# Reading an antibody interface on a PemK/MazF toxin

The target, a type II toxin-antitoxin PemK/MazF family toxin from Tychonema: MTLNSKRGEIWLVQLDPTRGQEIQKTRPAVIISSEMLSSIPMRIIIPVAKWQPKFQNRPFMIPIQRTEENGLDTDSVGNILQIRSVASERFVKCLG

The starting antibody Fv: VH: EVQLVESGGGLIQPGGSLRLSCAASGLTVSSVEMSWVRQAPGKGLEWVSVIYSRGRIFYADSVKGRFTISRDNSKNTLYLQMNSLRAEDTAVYYCARLRPENDSWGQGTLVTVSS VL: DIQMTQSPSSLSASVGDRVTITCQASQDIDKYLNWYQQKPGKAPKLLIYDASSLYTGVPSRFSGSGSGTDFTFTISSLQPEDIATYYCQQNLTNPTTFGQGTRLEIK

Predicted complex (target, then binder):
């Protein structure tokens, strides 16, 4: 099912298969590319992880607070080292 | 505390239309994702539709094209417009906020589609 | 769509018994699985989310475990008020889907 994800939304994204230190499984991710830039069904995403104290001083871990609107369960971080271009078929559920 | 109260259920003939309402208090319907979930008599639960705070909408395939979810923010009320009703749409319809931090359900309103 | 299959469809147990209900997903859903309790004439209530996390206010006799495709819901010591139908729900994809339910009765 193609769900037509849009920039600024948070979705569960199927990230597998992966290699090395790439974030695996299905994870929340923020869509940072505009749906208006191309007819190609691809999006650029930043994977989202739950906040942990060990992330506090990592410059590539950008804080994302939980809100009722964005659909995150808890305060989180965006991992910009894991920015990835993904096919739209990887998007499985809109969170917000 | 969150309260969700459904209304508008009743008996309708196949092909008919009905609009369900869900009056909310203790949450703002425009600020959270809101869903409709139905349960046929003696059967399990089936998700029907969701509207997100930003207005994105998804439907189950079984109702797509026939049902329309909407909201009136000034009345803090969620709606489900049901058109072209079929016997298999007979169910108790719940409005719900399906979130682990605040899972809330109404008590449901019965829709019966029968000749 | 992801199909969710519960076992058993119904069971009877005595007060104080340990009760186990299983749920199998048709594909890997990681830990995106919830358990609901529904009493006759009432709306469902969330008990467990993300496979094993206890929803606020839920007694500790309720627990969940599993990941991937196989999940288990347990009541450690059955109480009379636990008579209900229990549903698992996968929350990985749109549409979210529910198991067919397990009806629990007291002997």

The site includes strands bearing Glu9, Trp11, Leu12, Thr26 to Pro28 and Val92 to Gly96, with loops around Asn4 and from Arg66 to Asp73. Antibody residues are marked VH or VL and numbered sequentially along each chain; unmarked residues are the target's. All structures and binding effects here are computed, and only experiments could confirm them. Each mutant is compared with the reference, the best design so far.

## The two CDR3 loops

What happens with proline in place of VH Arg99 and aspartate in place of VL Asn91? The arginine hydrogen-bonds to the Gly71 and Leu72 backbone and pairs with Asp73, while the asparagine hydrogen-bonds to Lys93. The mutant scores below the reference and cannot be placed reliably. Proline lacks arginine's hydrogen-bond donors, a possible cause.

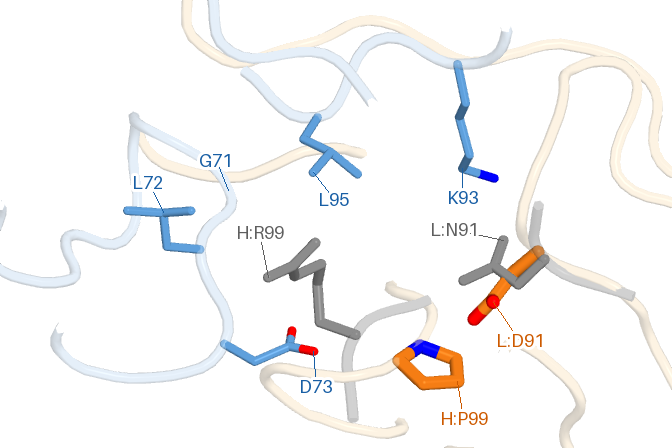
Proline at VH 99 and aspartate at VL 91, overlaid on the reference pose near Asp73 and Lys93, with old side chains gray, new ones orange and target residues blue. These views use one predicted model apiece and draw its polar contacts as dashes; only those that persist from model to model count as bonds in the text.

How about glycine in place of VH Arg99, aspartate in place of VH Pro100 and lysine in place of VL Thr93? The proline grazes Asp73, and the threonine grazes Val92 and Lys93. The calculation disfavors this mutant and leaves its pose uncertain. Both new charges could face like charges.

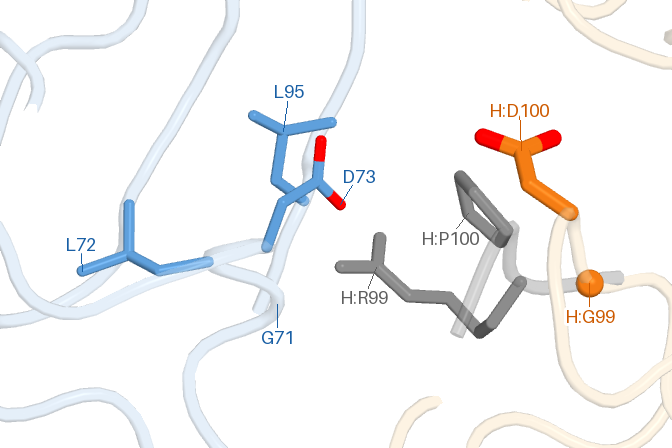
Glycine at VH 99 and aspartate at VL 100's heavy-chain counterpart, VH 100, near Gly71, Leu72 and Asp73.

Can asparagine in place of VH Arg99 and tryptophan in place of VL Asn91 serve the same loop and Lys93? The pair is expected to reduce affinity, again with no dependable pose. Asparagine may be too short or tryptophan too bulky.

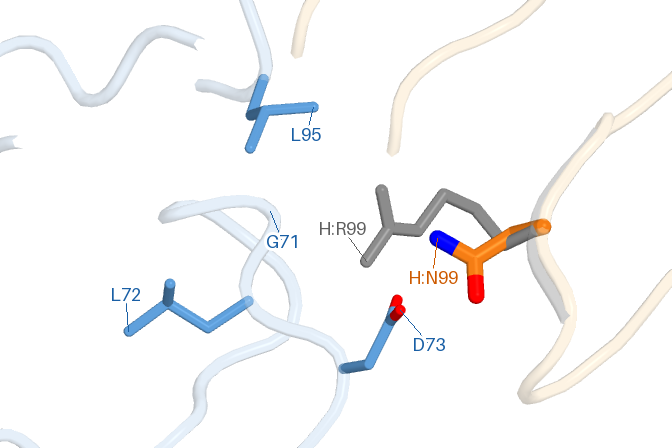
Asparagine at VH 99, overlaid on the reference pose near Gly71, Leu72 and Asp73.

## VH CDR2 and the CDR1 loops

What does lysine do in place of VH Arg56? The arginine bonds to the Leu3 and Asn4 backbone and pairs with Glu9, close to positive Lys6. This mutant is predicted to bind more tightly and becomes the reference. Lysine keeps Asn4 and Glu9 and meets Cys94, although the Leu3 bond goes and VH Phe58 leaves Trp11. Relief from Lys6 repulsion may explain the gain.

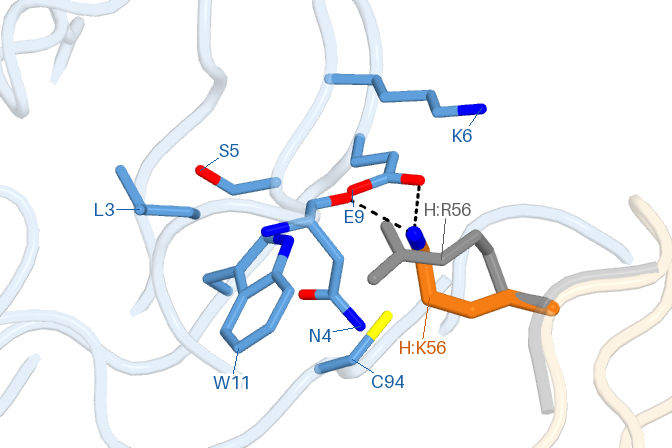
Lysine at VH 56 among Asn4, Lys6, Glu9 and Cys94.

What of leucine in place of VH Ser31, which brushes Glu68 and Glu69, with proline in place of VH Arg99, the partner of Gly71 and Leu72? The mutant scores far below the reference, with no trustworthy pose. Losing the arginine's backbone bonds is again a suspect.

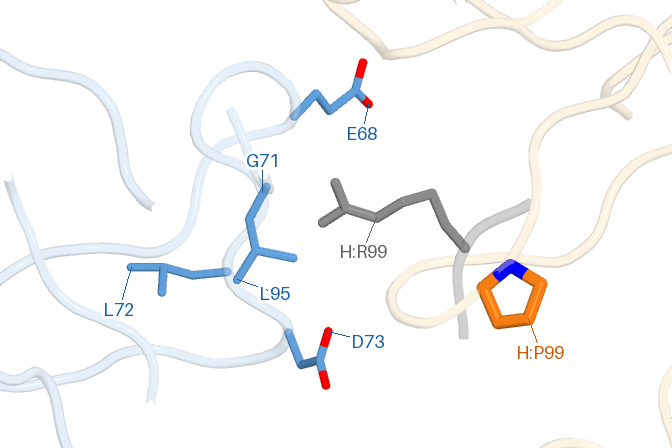
Proline at VH 99, overlaid on the reference pose near Glu68, Gly71 and Leu72.

How does the interface take histidine in place of VH Arg54 and threonine in place of VL Tyr32? The arginine bonds to the Gly8 backbone; the tyrosine rests against Leu12 and Thr26 and bonds to the latter's backbone. The calculation strongly disfavors the pair and cannot settle on a pose. Threonine probably lacks the ring's reach.

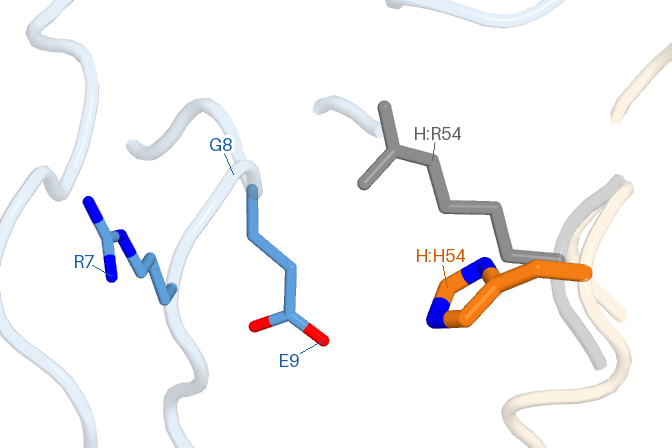
Histidine at VH 54, overlaid on the reference pose near Arg7, Gly8 and Glu9.

What follows from arginine in place of VH Ser31 and histidine in place of VH Tyr52? The serine lies near Glu68 and Glu69; the tyrosine covers Cys94 to Gly96 and bonds to the Cys94 backbone. Together they are expected to enhance affinity, and both carry forward. Arginine forms salt bridges with both glutamates, plausibly outweighing histidine's smaller footprint on Cys94 and Leu95.

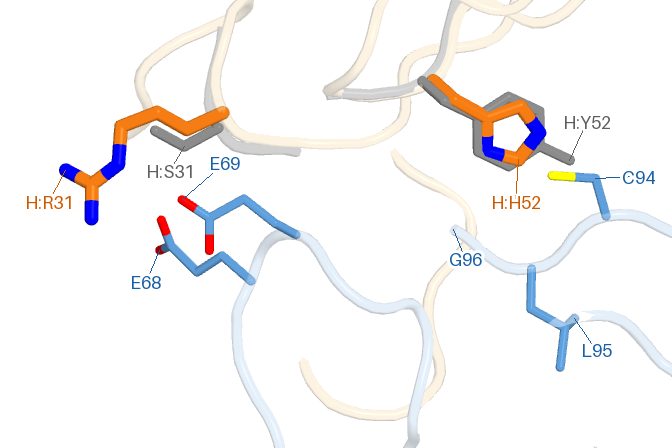
Arginine at VH 31 and histidine at VH 52, with Glu68, Glu69, Cys94 and Leu95.

What about lysine in place of VH Arg54, at Gly8, and isoleucine in place of VL Tyr32, at Leu12 and Thr26? Binding is predicted to be weaker. Both new side chains only skim the target, and VL Asp30 loses its salt bridge to Arg27. A new bond from VL Asn94 to Lys93 apparently cannot compensate.

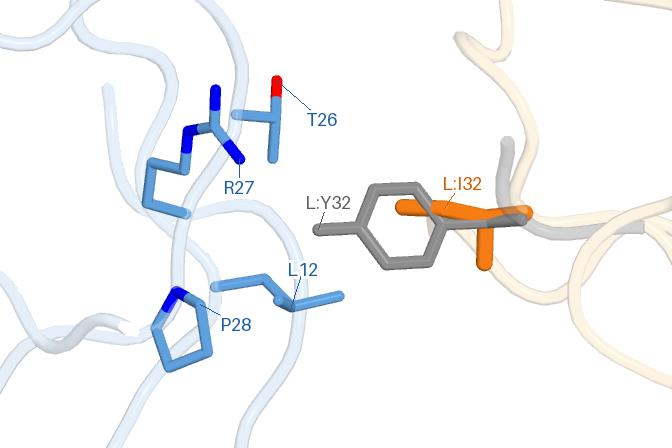
Isoleucine at VL 32 beside Leu12, Thr26 and Arg27.

And tryptophan alone in place of VL Tyr32, against the same Leu12 and Thr26? It scores below the reference. The larger ring keeps Leu12 and the backbone bond but leans on Pro28 instead of Thr26. These contacts do not clearly explain the loss.

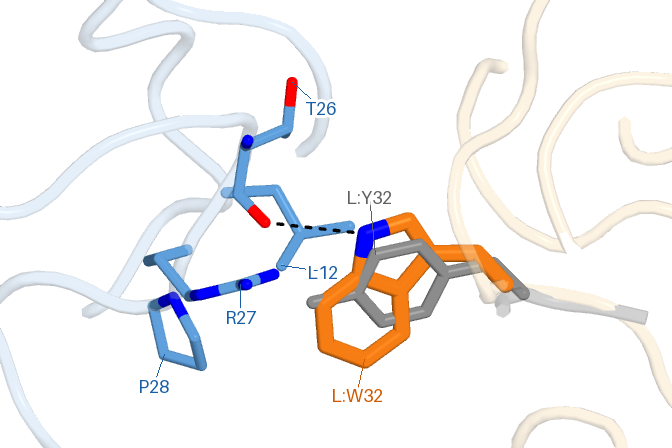
Tryptophan at VL 32 beside Leu12, Thr26 and Pro28.

## The loop from Arg66 to Asp73 and the Arg27 edge

What comes of lysine in place of VH Pro100 and threonine in place of VH Glu101? The proline touches Asp73, while the glutamate pairs with Arg66 but sits near Asp73's like charge. The calculation favors this mutant, making it the reference. Lysine forms a salt bridge with Asp73, and threonine makes little contact. Better charge matching there seems to outweigh losing the Arg66 bridge and the one between VH Arg31 and Glu68.

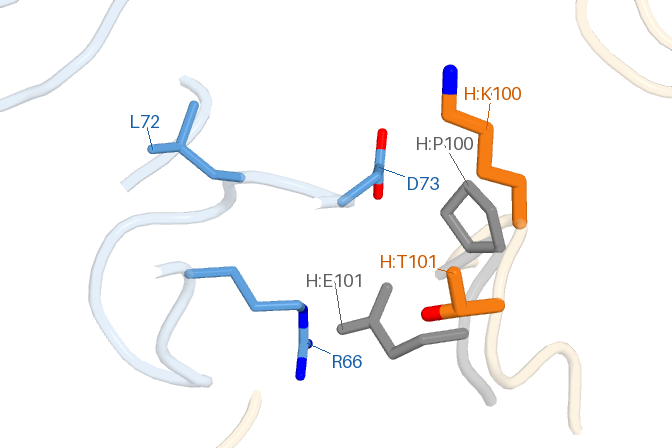
Lysine at VH 100 and threonine at VH 101, with Arg66 and Asp73.

What if alanine is in place of VH Val32, tyrosine in place of VL Asp30 and histidine in place of VL Asn94? The originals touch Glu68, pair with Arg27 and lie against Lys93, respectively. Predicted binding is far weaker, and the pose is unresolved. The aspartate's charge may be missed, but no substitution is isolated.

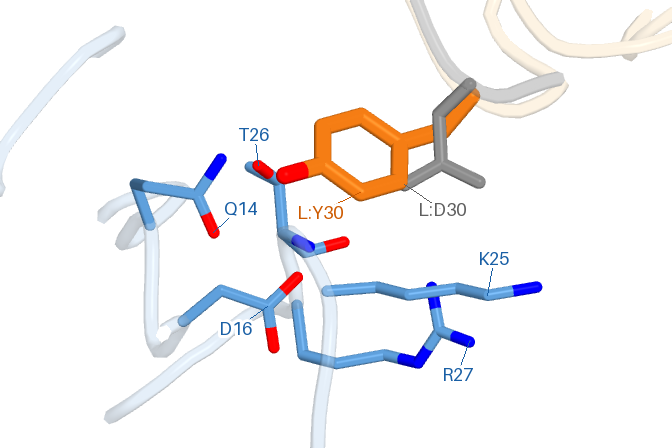
Tyrosine at VL 30, overlaid on the reference pose near Lys25, Thr26 and Arg27.

How would glutamate in place of VH Arg31, glycine in place of VH Arg54 and lysine in place of VH Arg99 fare? The first arginine pairs with Glu69, the second makes only glancing contacts, and the third engages Gly71 to Asp73. The mutant scores far below the reference, without a reliable pose. Glutamate facing Glu69 could repel it, and lysine offers fewer hydrogen-bonding options than arginine.

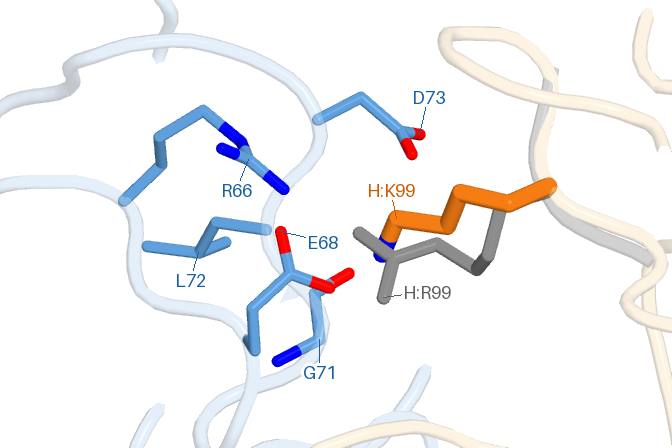
Lysine at VH 99, overlaid on the reference pose near Arg66, Leu72 and Asp73.

What changes with leucine in place of VH Arg31, which pairs with Glu69, and serine in place of VL Asn91, which bonds to Lys93? This pair is expected to reduce affinity. Serine bonds to Lys93 through its own backbone, and leucine touches Glu69 without a salt bridge, the likelier cost.

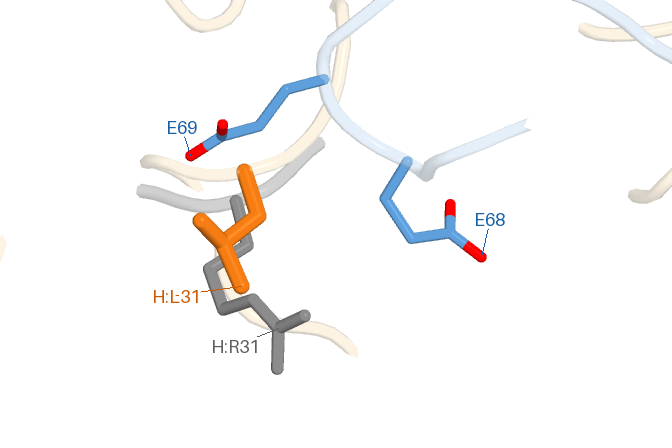
Leucine at VH 31 beside Glu68 and Glu69.

## Around Glu9, Glu69 and the terminal strand

What is the effect of glutamine in place of VH Glu33 and histidine in place of VH Arg54? The glutamate grazes Leu95, and the arginine brushes Gly8, Glu69, Asn70 and Gly96. Predicted affinity is essentially unchanged, so the reference stays. Glutamine remains peripheral, while histidine settles against Glu9 and bonds to the Gly96 backbone. Looser packing by VH Lys56 may offset this.

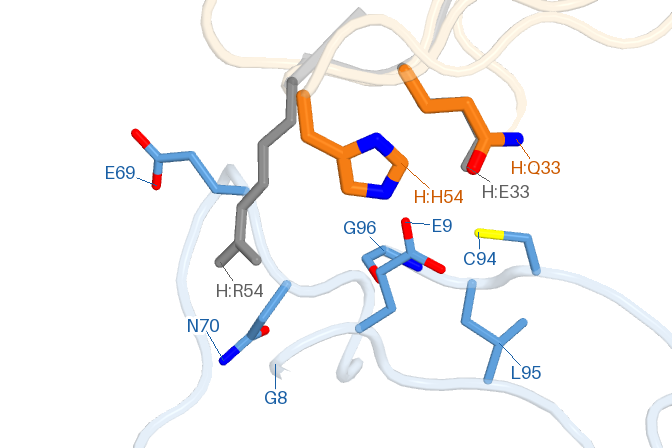
Glutamine at VH 33 and histidine at VH 54, with Glu9, Leu95 and Gly96.

What about lysine in place of VH Arg31, isoleucine in place of VH Ser53 and asparagine in place of VL Asp30? The arginine and serine meet Glu69, and the aspartate pairs with Arg27. The calculation strongly disfavors the combination. Isoleucine contacts Glu68 and Glu69, but both salt bridges vanish, as does VL Tyr32's bond to Thr26. Those losses probably dominate; keeping a positive charge does not preserve the Glu69 pairing here.

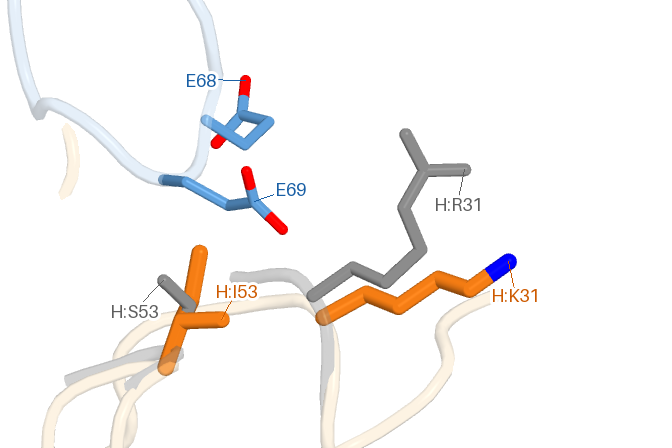
Lysine at VH 31 and isoleucine at VH 53 beside Glu68 and Glu69.

What results from histidine in place of VH Arg54, aspartate in place of VL Asn91 and serine in place of VL Pro95? The arginine sits loosely near Gly8 and Gly96, the asparagine bonds to Lys93, and the proline has no lasting contact. This mutant is predicted to bind more tightly and becomes the reference. Histidine again engages Glu9 and Gly96, aspartate forms a salt bridge with Lys93, and serine stays clear, while VH Arg99 loses its Asp73 bridge. Since the histidine brought no net gain with glutamine at VH 33, the Lys93 pairing is a plausible but unisolated cause.

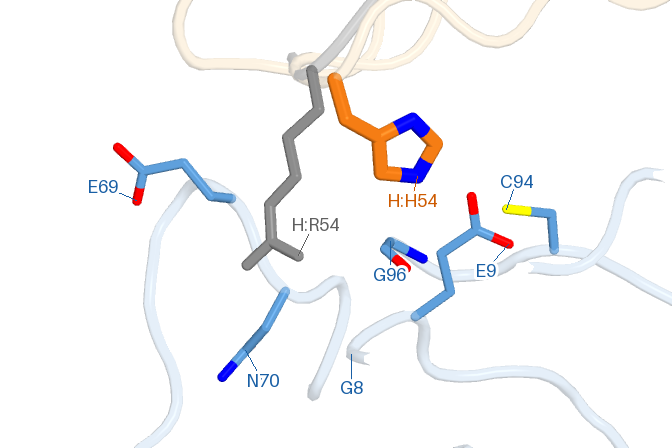
Histidine at VH 54 near Gly8, Glu9 and Gly96.

How do leucine in place of VH Lys56 and tyrosine in place of VL Leu92 compare? The lysine bonds to Asn4, pairs with Glu9 and touches Trp11 and Cys94; the original leucine rests on Thr26 and Val92. The mutant scores below the reference. Packing at both positions survives and tyrosine adds a Thr26 hydrogen bond, so losing lysine's polar contacts is the likely cost.

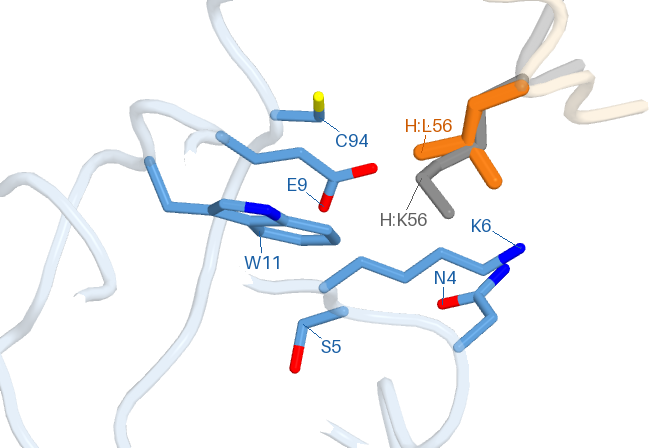
Leucine at VH 56 among Asn4, Glu9, Trp11 and Cys94.

## The whole interface

The best design carries VH Arg31, His52, His54, Lys56, Lys100 and Thr101, with VL Asp91 and Ser95. It scores far above the start, and its modelled interface is confident.

Its sequence: VH: EVQLVESGGGLIQPGGSLRLSCAASGLTVSRVEMSWVRQAPGKGLEWVSVIHSHGKIFYADSVKGRFTISRDNSKNTLYLQMNSLRAEDTAVYYCARLRKTNDSWGQGTLVTVSS VL: DIQMTQSPSSLSASVGDRVTITCQASQDIDKYLNWYQQKPGKAPKLLIYDASSLYTGVPSRFSGSGSGTDFTFTISSLQPEDIATYYCQQDLTNSTTFGQGTRLEIK

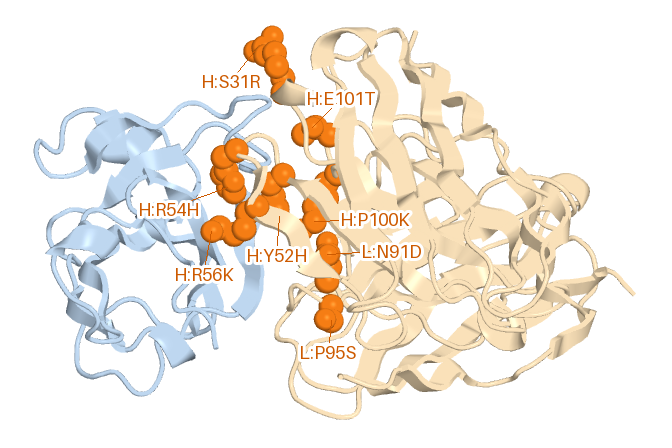
The final complex, with the target pale blue, the antibody pale orange and side chains differing from the start as orange spheres.

The predictions favor matching this target's charges patch by patch: VH Arg31 at Glu69, VH Lys56 at Glu9, VH Lys100 at Asp73, VL Asp30 at Arg27 and VL Asp91 at Lys93. They also favor side chains that bond to exposed backbone, notably VH Arg99 along the acidic loop and VL Tyr32 at Thr26. Histidines at VH 52 and 54, with VL Leu92, cover the terminal strand.

The calculations argue against trading salt bridges for hydrophobic contact, replacing VL Tyr32 with the smaller or larger residues tried, and removing VH Arg99. That arginine was never changed alone, and most substitutions came in groups, so these preferences are firmer for combinations than for single residues.